# Fitting a minibinder to anthranilate synthase component 2

How do you cover a surface where greasy side chains sit beside aspartates, histidines and exposed backbone? A binder has to bury the hydrocarbon while compensating polar groups for the water they lose. That is our problem on anthranilate synthase component 2, which a 68-residue minibinder meets mainly through its first and third helices. Every structure and binding effect here comes from a prediction model, with nothing measured at the bench.

Our target: MKIVIIDCFDSFTYNLHHYLEEIVDEVITLPYSHIDSNSIAEFDRIVFSPGPGHIYEYPKITELLDRFKTSKPILGVCLGHQIIGAYFGASLVNLETVVHGVSRPTIQTMPNDSLFHGLSNSFESARYHSWAIPYPLISDDLFATAVDNGLVMAIKHKVYNIRGVQFHPESILTPQGKTIISNWVKLC

Our starting binder: NVEAFRREIERQSRRNFEYLLRLYGGRNADRLRAEFERFLAELRAADDRARLARVLADNQDQMNAILR

Co-folded model of the target and the binder:
Amino acid sequence: MKIVIIDCFDSFTYNLHHYLEEIVDEVITLPYSHIDSNSIAEFDRIVFSPGPGHIYEYPKITELLDRFKTSKPILGVCLGHQIIGAYFGASLVNLETVVHGVSRPTIQTMPNDSLFHGLSNSFESARYHSWAIPYPLISDDLFATAVDNGLVMAIKHKVYNIRGVQFHPESILTPQGKTIISNWVKLC
Amino acid sequence: NVEAFRREIERQSRRNFEYLLRLYGGRNADRLRAEFERFLAELRAADDRARLARVLADNQDQMNAILR
């Protein structure tokens, strides 16, 4: 299995790379500026990393979604989750208080979601974001699969193998983070 | 325990720092090195898990600012 991580200039992307390397044969991290959609076609799965700024700064991610949404499993993390959300019609809101460097309870809202297999209904997850999708999720194409305090913390496409998490499974502040990444590779 | 948590933060952050130098070093290398040394000093000075977590989050912000 070959996985590509699209690095949206996040300093912690290598934690995510490292977690995946423990599970799969080949993991490649490509900087956002080096994306070529033809080279992405050779990978089995795509990950969109966290990153700074607005989702509008990353139009190449939209191009990858256009090309691969029906054919490749995709996971978006933080910024990547927000781009996927917006791509499928979800709204984003700016938070009055920036959530930064904290771990918070995260509540599952979809029974038997394979992404969270083996986790308690409530689990701790690391937060580093100033934008989020509001709950209830308004989208024809997405389920909300986890929430915290009126915010969507995870999404799943109703048809395509596409998921997002607002939190950081790659962070040391998400104790079950390796399990979530392993579940995505092995069960999703 | 706090010391085990500090050690794990340092280990992961050093791996990330070495990765960032390889991928984005070029003209950013001196700034990335300076930030990593600042981070290590603050990490060694922090005396509880909450302070360690804040030091880590601040380092993430500073590194991200250098990369933009």

## Trial 1: p.Tyr24His + p.Gln60Ser

Binder Tyr24, in helix 1, hydrogen-bonds to target Asp7 and rests against Phe9 and Pro31. Binder Gln60, in helix 3, hydrogen-bonds to target Asp10 and touches Phe12. If you make both replacements, predicted binding goes down, so we keep the starting design. The variant has no reliable placement. Shorter side chains may miss the aspartates, but we cannot blame either replacement individually.

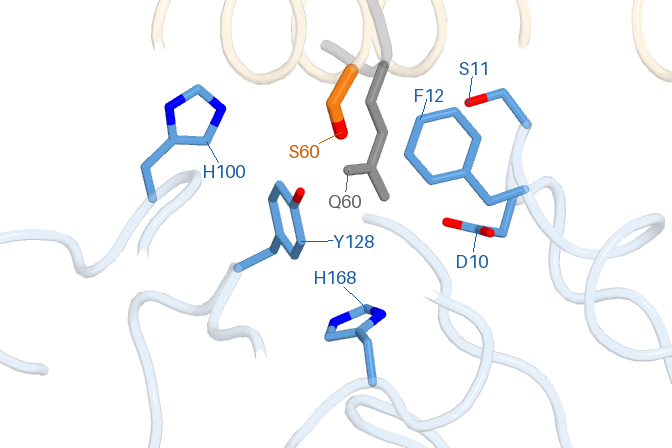
Here p.Gln60Ser is laid onto the earlier pose near target Asp10 and Phe12, with the old side chain gray, the new one orange and target residues blue. In every panel, a dashed line is a polar contact in that particular model; the discussion ignores those that don't recur across predictions.

## Trial 2: p.Phe5Leu

Binder Phe5, in helix 1, lies against target Ile172 and Leu173. Introducing leucine is predicted to leave binding intact, and we retain phenylalanine. Leucine reaches only target Ile172, which suggests that a smaller hydrophobic contact suffices.

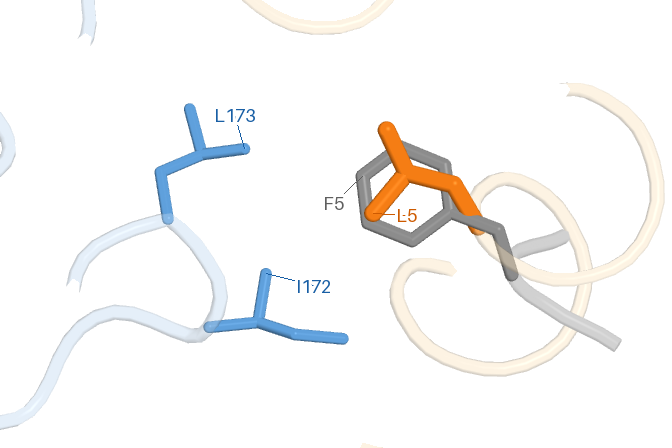
We see p.Phe5Leu beside target Ile172 and Leu173.

## Trial 3: p.Glu8Phe

One turn along, binder Glu8 also touches target Ile172. The phenylalanine variant is likely to bind less avidly than the best design so far, by prediction, and is dropped. Its position is uncertain; perhaps a rigid ring fits poorly where a flexible chain can bend.

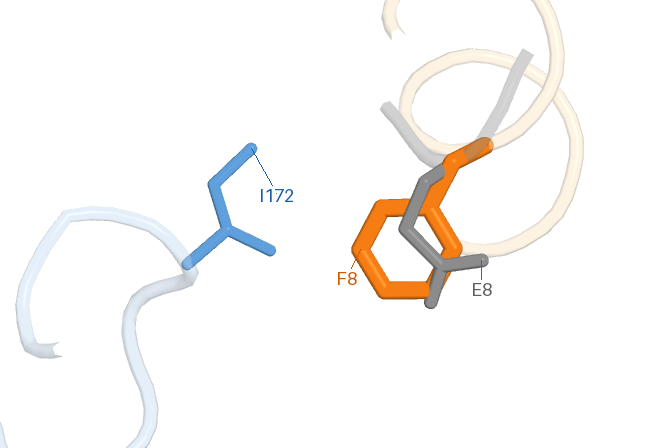
This is p.Glu8Phe near target Ile172.

## Trial 4: p.Phe5Lys + p.Glu8Asp

Both original binder residues contact target Ile172, and Phe5 also reaches target Leu173. If you make these replacements, computed binding falls, and we keep neither. No dependable complex emerges. Lysine and a shorter acid plausibly bring charge too near a greasy patch, though their effects are not separated.

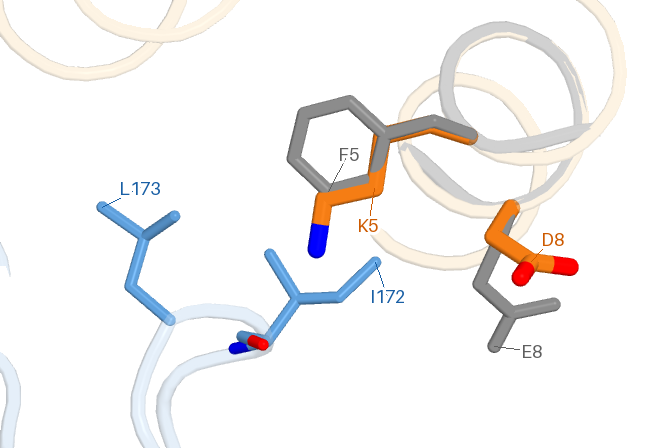
The p.Phe5Lys + p.Glu8Asp variant is overlaid on the earlier pose beside target Ile172 and Leu173.

## Trial 5: p.Gln60His

We return to binder Gln60, against target Asp10 and Phe12. Introducing histidine is predicted to raise binding, and we carry it forward. Histidine preserves both contacts and adds packing against target Asp10, so its ring may offer a snugger polar fit. Binder Asn64 also gains a hydrogen bond to that aspartate, while the backbone of binder Ala57 loses its bond to target His100.

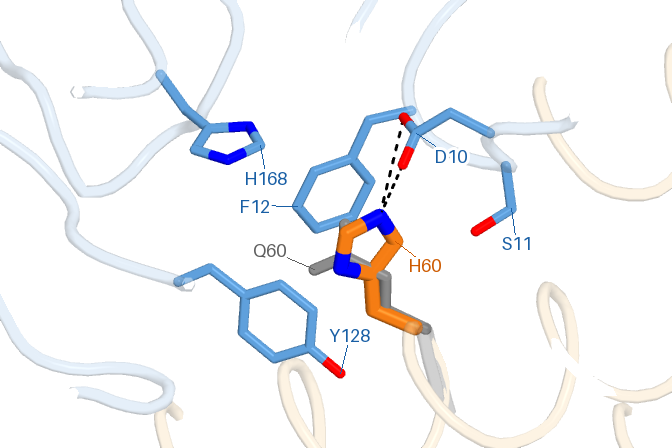
Target Asp10, Phe12 and Tyr128 appear around p.Gln60His.

## Trial 6: p.Tyr19Ile

The binder's Tyr19, in helix 1, leans on target Tyr14. The isoleucine variant is expected to bind less avidly than the best design so far, so tyrosine stays. Without a trustworthy placement, we can only infer that a short, branched chain substitutes poorly for an aromatic face.

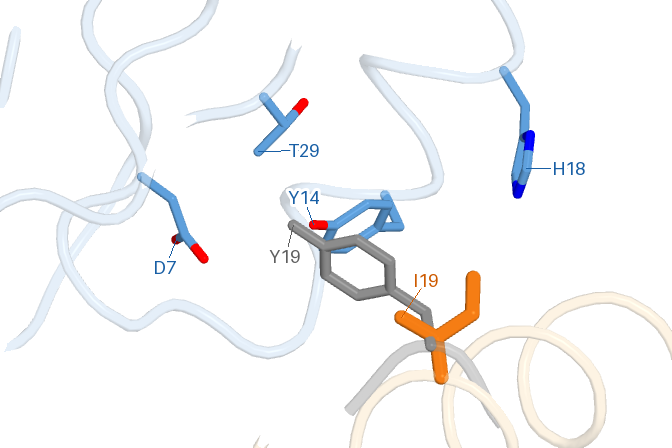
We see p.Tyr19Ile with target Asp7, Tyr14 and Thr29.

## Trial 7: p.Asp61Ser

Binder Asp61, in helix 3, hydrogen-bonds to target His100. If you put serine here, predicted binding goes up, and we adopt it. Serine only grazes that histidine in this structure, so contacts do not explain the gain. Removing a charge may make partial burial less costly.

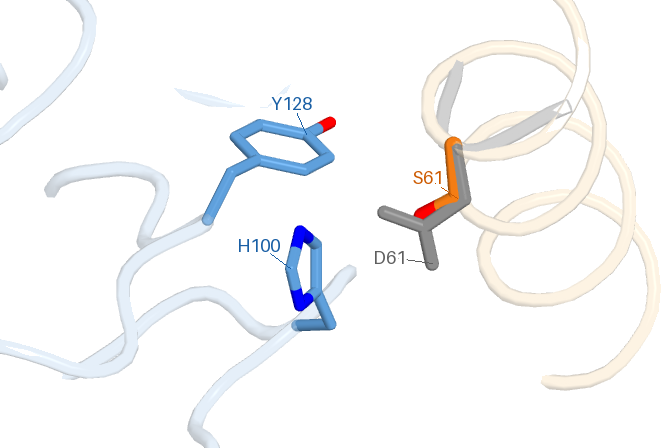
Here p.Asp61Ser sits near target His100 and Tyr128.

## Trial 8: p.Ala50Glu

Binder Ala50, in helix 3, has no consistent contact with the target. Introducing glutamate leaves modelled binding about the same, and alanine stays. Glutamate finds no lasting partner either, probably explaining the indifference.

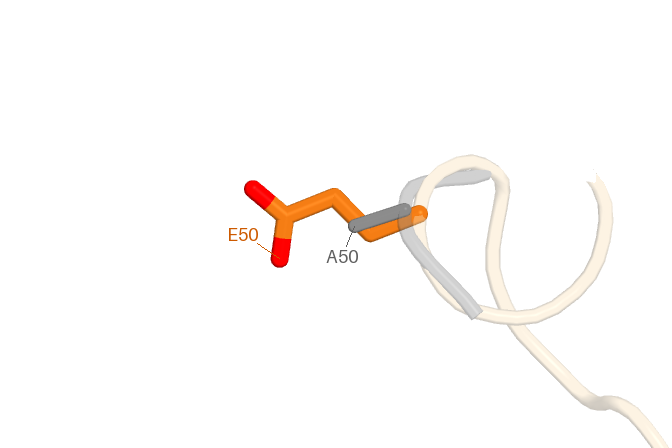
This view of p.Ala50Glu has no target residue close enough to draw.

## Trial 9: p.Asn16Tyr + p.His60Leu

Binder Asn16, in helix 1, hydrogen-bonds to the target backbone at Ser11 and Asn15, and to the latter's side chain. Binder His60 bonds to target Asp10 and now touches Tyr128 as well as Phe12. This variant is predicted to bind far less avidly than the best design so far, and is discarded. It cannot be placed reliably. Tyrosine may crowd the target, and leucine cannot hydrogen-bond to aspartate; either could matter.

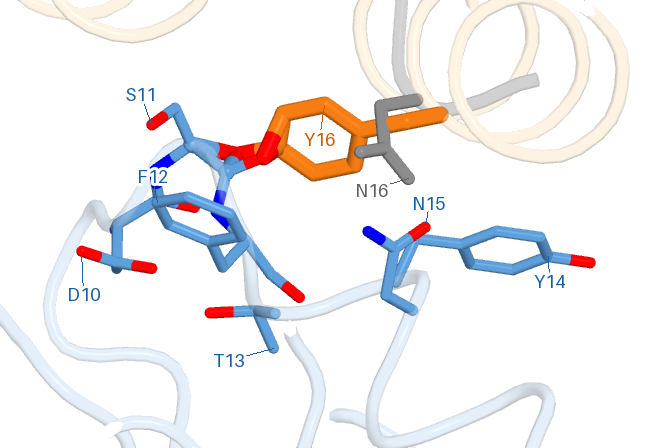
We see p.Asn16Tyr beside target Ser11, Phe12, Tyr14 and Asn15.

## Trial 10: p.Asn16Leu

Now only binder Asn16 changes, the partner of target Ser11 and Asn15. If you make it leucine, predicted binding drops sharply, and we pass it over. Again the complex is uncertain. Lost hydrogen bonds are one possible cause; a branched hydrocarbon pressed against polar backbone is another.

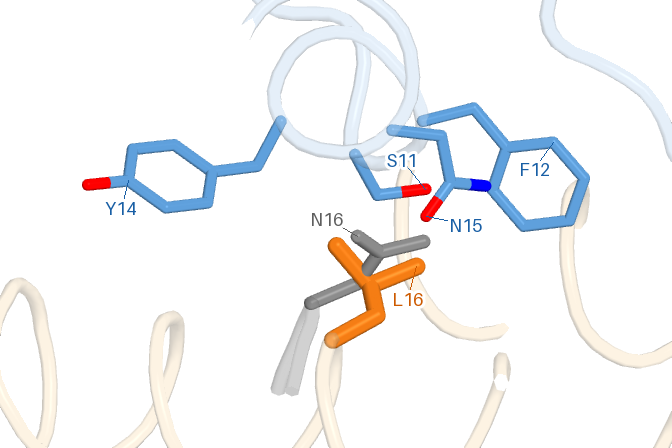
Target Ser11, Tyr14 and Asn15 are drawn with p.Asn16Leu.

## Trial 11: p.Phe5Ser

Binder Phe5 still covers target Ile172 and Leu173. Introducing serine is expected to lower binding, so phenylalanine remains. Serine makes no persistent contact. Since leucine is tolerated and the lysine-containing pair is not, this position appears to need hydrophobic bulk.

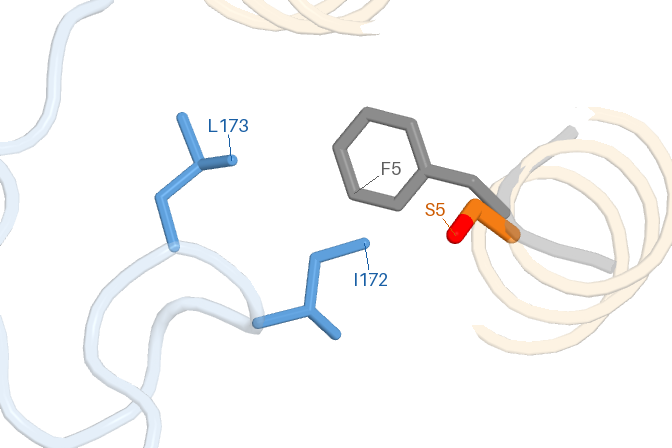
This is p.Phe5Ser near target Ile172 and Leu173.

## Trial 12: p.Glu8Ala + p.Asn16Ala

Binder Glu8 rests on target Ile172, while binder Asn16 bonds to target Ser11 and Asn15. The double-alanine variant is predicted to bind more avidly than the best design so far, and both replacements go forward.

Binder Ala8 just brushes target Ile172, and binder Ala16 meets target Tyr14. Binder Gln12 and Asn64 gain packing against target Asn15 and Asp10, respectively. We cannot credit either alanine alone, but the asparagine's hydrogen bonds look dispensable. That makes size or shape the likelier trouble with leucine and tyrosine at position 16. Alanine may also steady the helix.

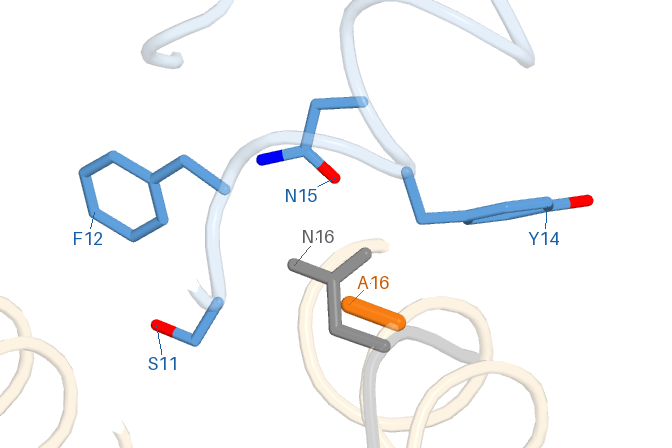
Here p.Asn16Ala appears with target Ser11, Tyr14 and Asn15.

## Trial 13: p.Leu23Thr

Binder Leu23, in helix 1, sits against target Pro31. If you substitute threonine, computed binding rises, and we keep it. Threonine hardly reaches the proline, but binder Tyr19 and Arg22 gain hydrogen bonds to target Asp7 and Tyr14, respectively. Binder Arg15 and Ala16 lose their packing against target Tyr14. A smaller side chain may let the helix settle toward new polar partners.

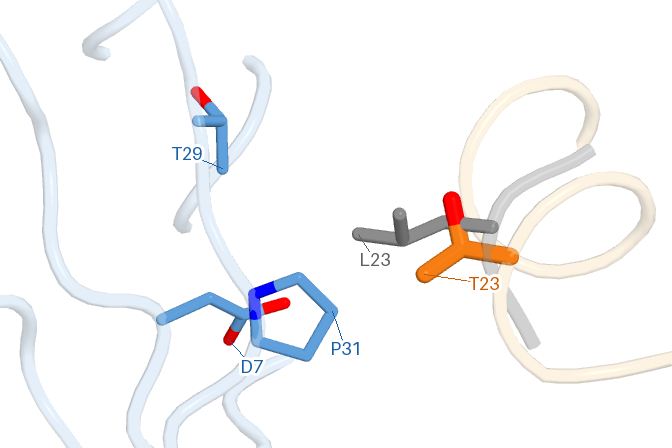
We see p.Leu23Thr alongside target Asp7, Thr29 and Pro31.

## Trial 14: p.Ser61Thr

In the best design so far, binder Ser61 hydrogen-bonds to target His100. Introducing threonine is predicted to leave binding essentially unchanged, and serine stays. That bond survives, although binder His60 loses contact with target Tyr128. Either small, neutral hydroxyl side chain seems adequate.

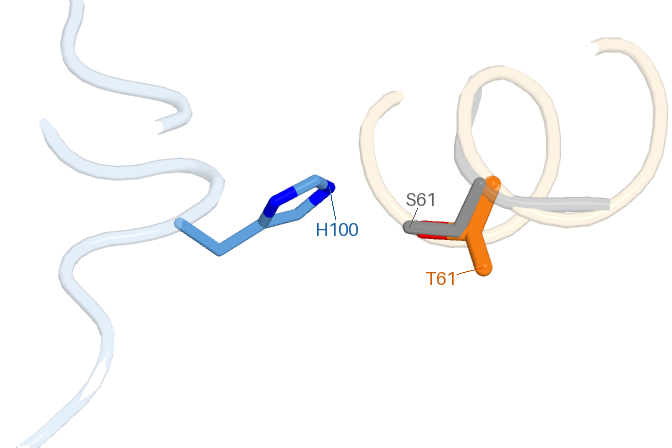
This is p.Ser61Thr next to target His100.

## Trial 15: p.Gln12His + p.Ala57Asn

Binder Gln12, in helix 1, touches target Asn15 and hydrogen-bonds to the target's Tyr19 and its backbone at Glu170 and Ile172. Binder Ala57, in helix 3, meets target His100 through packing and a restored backbone hydrogen bond. The variant is expected to bind far less avidly than the best design so far, and is set aside.

Binder His12 touches target Asn15 and Ile172 but makes none of glutamine's bonds. Binder Asn57 leaves target His100 and bonds to target Tyr128 and the Gly101 backbone. Binder Leu56 and His60 gain contacts too, while binder Asn64 loses packing against target Asp10. The new contacts apparently cannot repay those lost, though either replacement could be responsible.

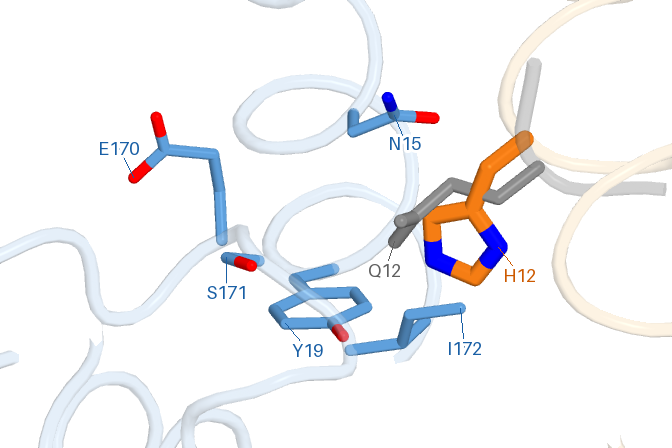
Target Asn15, Tyr19, Glu170 and Ile172 are shown around p.Gln12His.

## The best design: p.Glu8Ala + p.Asn16Ala + p.Leu23Thr + p.Gln60His + p.Asp61Ser

The design from trial 13 is best overall, with a confidently modelled interface and far better predicted binding than the start.

Its sequence: NVEAFRRAIERQSRRAFEYLLRTYGGRNADRLRAEFERFLAELRAADDRARLARVLADNHSQMNAILR

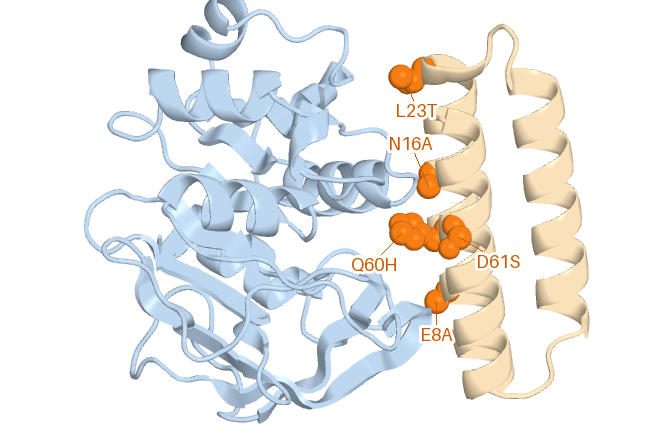
The whole final complex shows the target in pale blue, the binder in pale orange and the changed side chains as orange spheres.

So what does this target want? The predictions favor hydrophobic cover for its Ile172 and Leu173, from phenylalanine or leucine at binder position 5, alongside binder Ile9 and Ala53. They favor hydrogen-bond donors facing its aspartates: binder Tyr19 and Tyr24 for target Asp7, and binder His60 and Asn64 for target Asp10. Binder Gln12, reaching the target backbone, and Ala57, against target His100, look worth preserving, although they are only changed together. Binder Leu56 and Leu67 cover target Phe12 and Phe9 but remain untested.

Around those contacts, the predictions favor small side chains: alanines at binder positions 8 and 16, taken as a pair, threonine at 23, and serine or threonine in place of aspartate at 61. They argue against bulk at 8 or 16, a polar residue at 5, and trading the ring at 19 for a branched chain.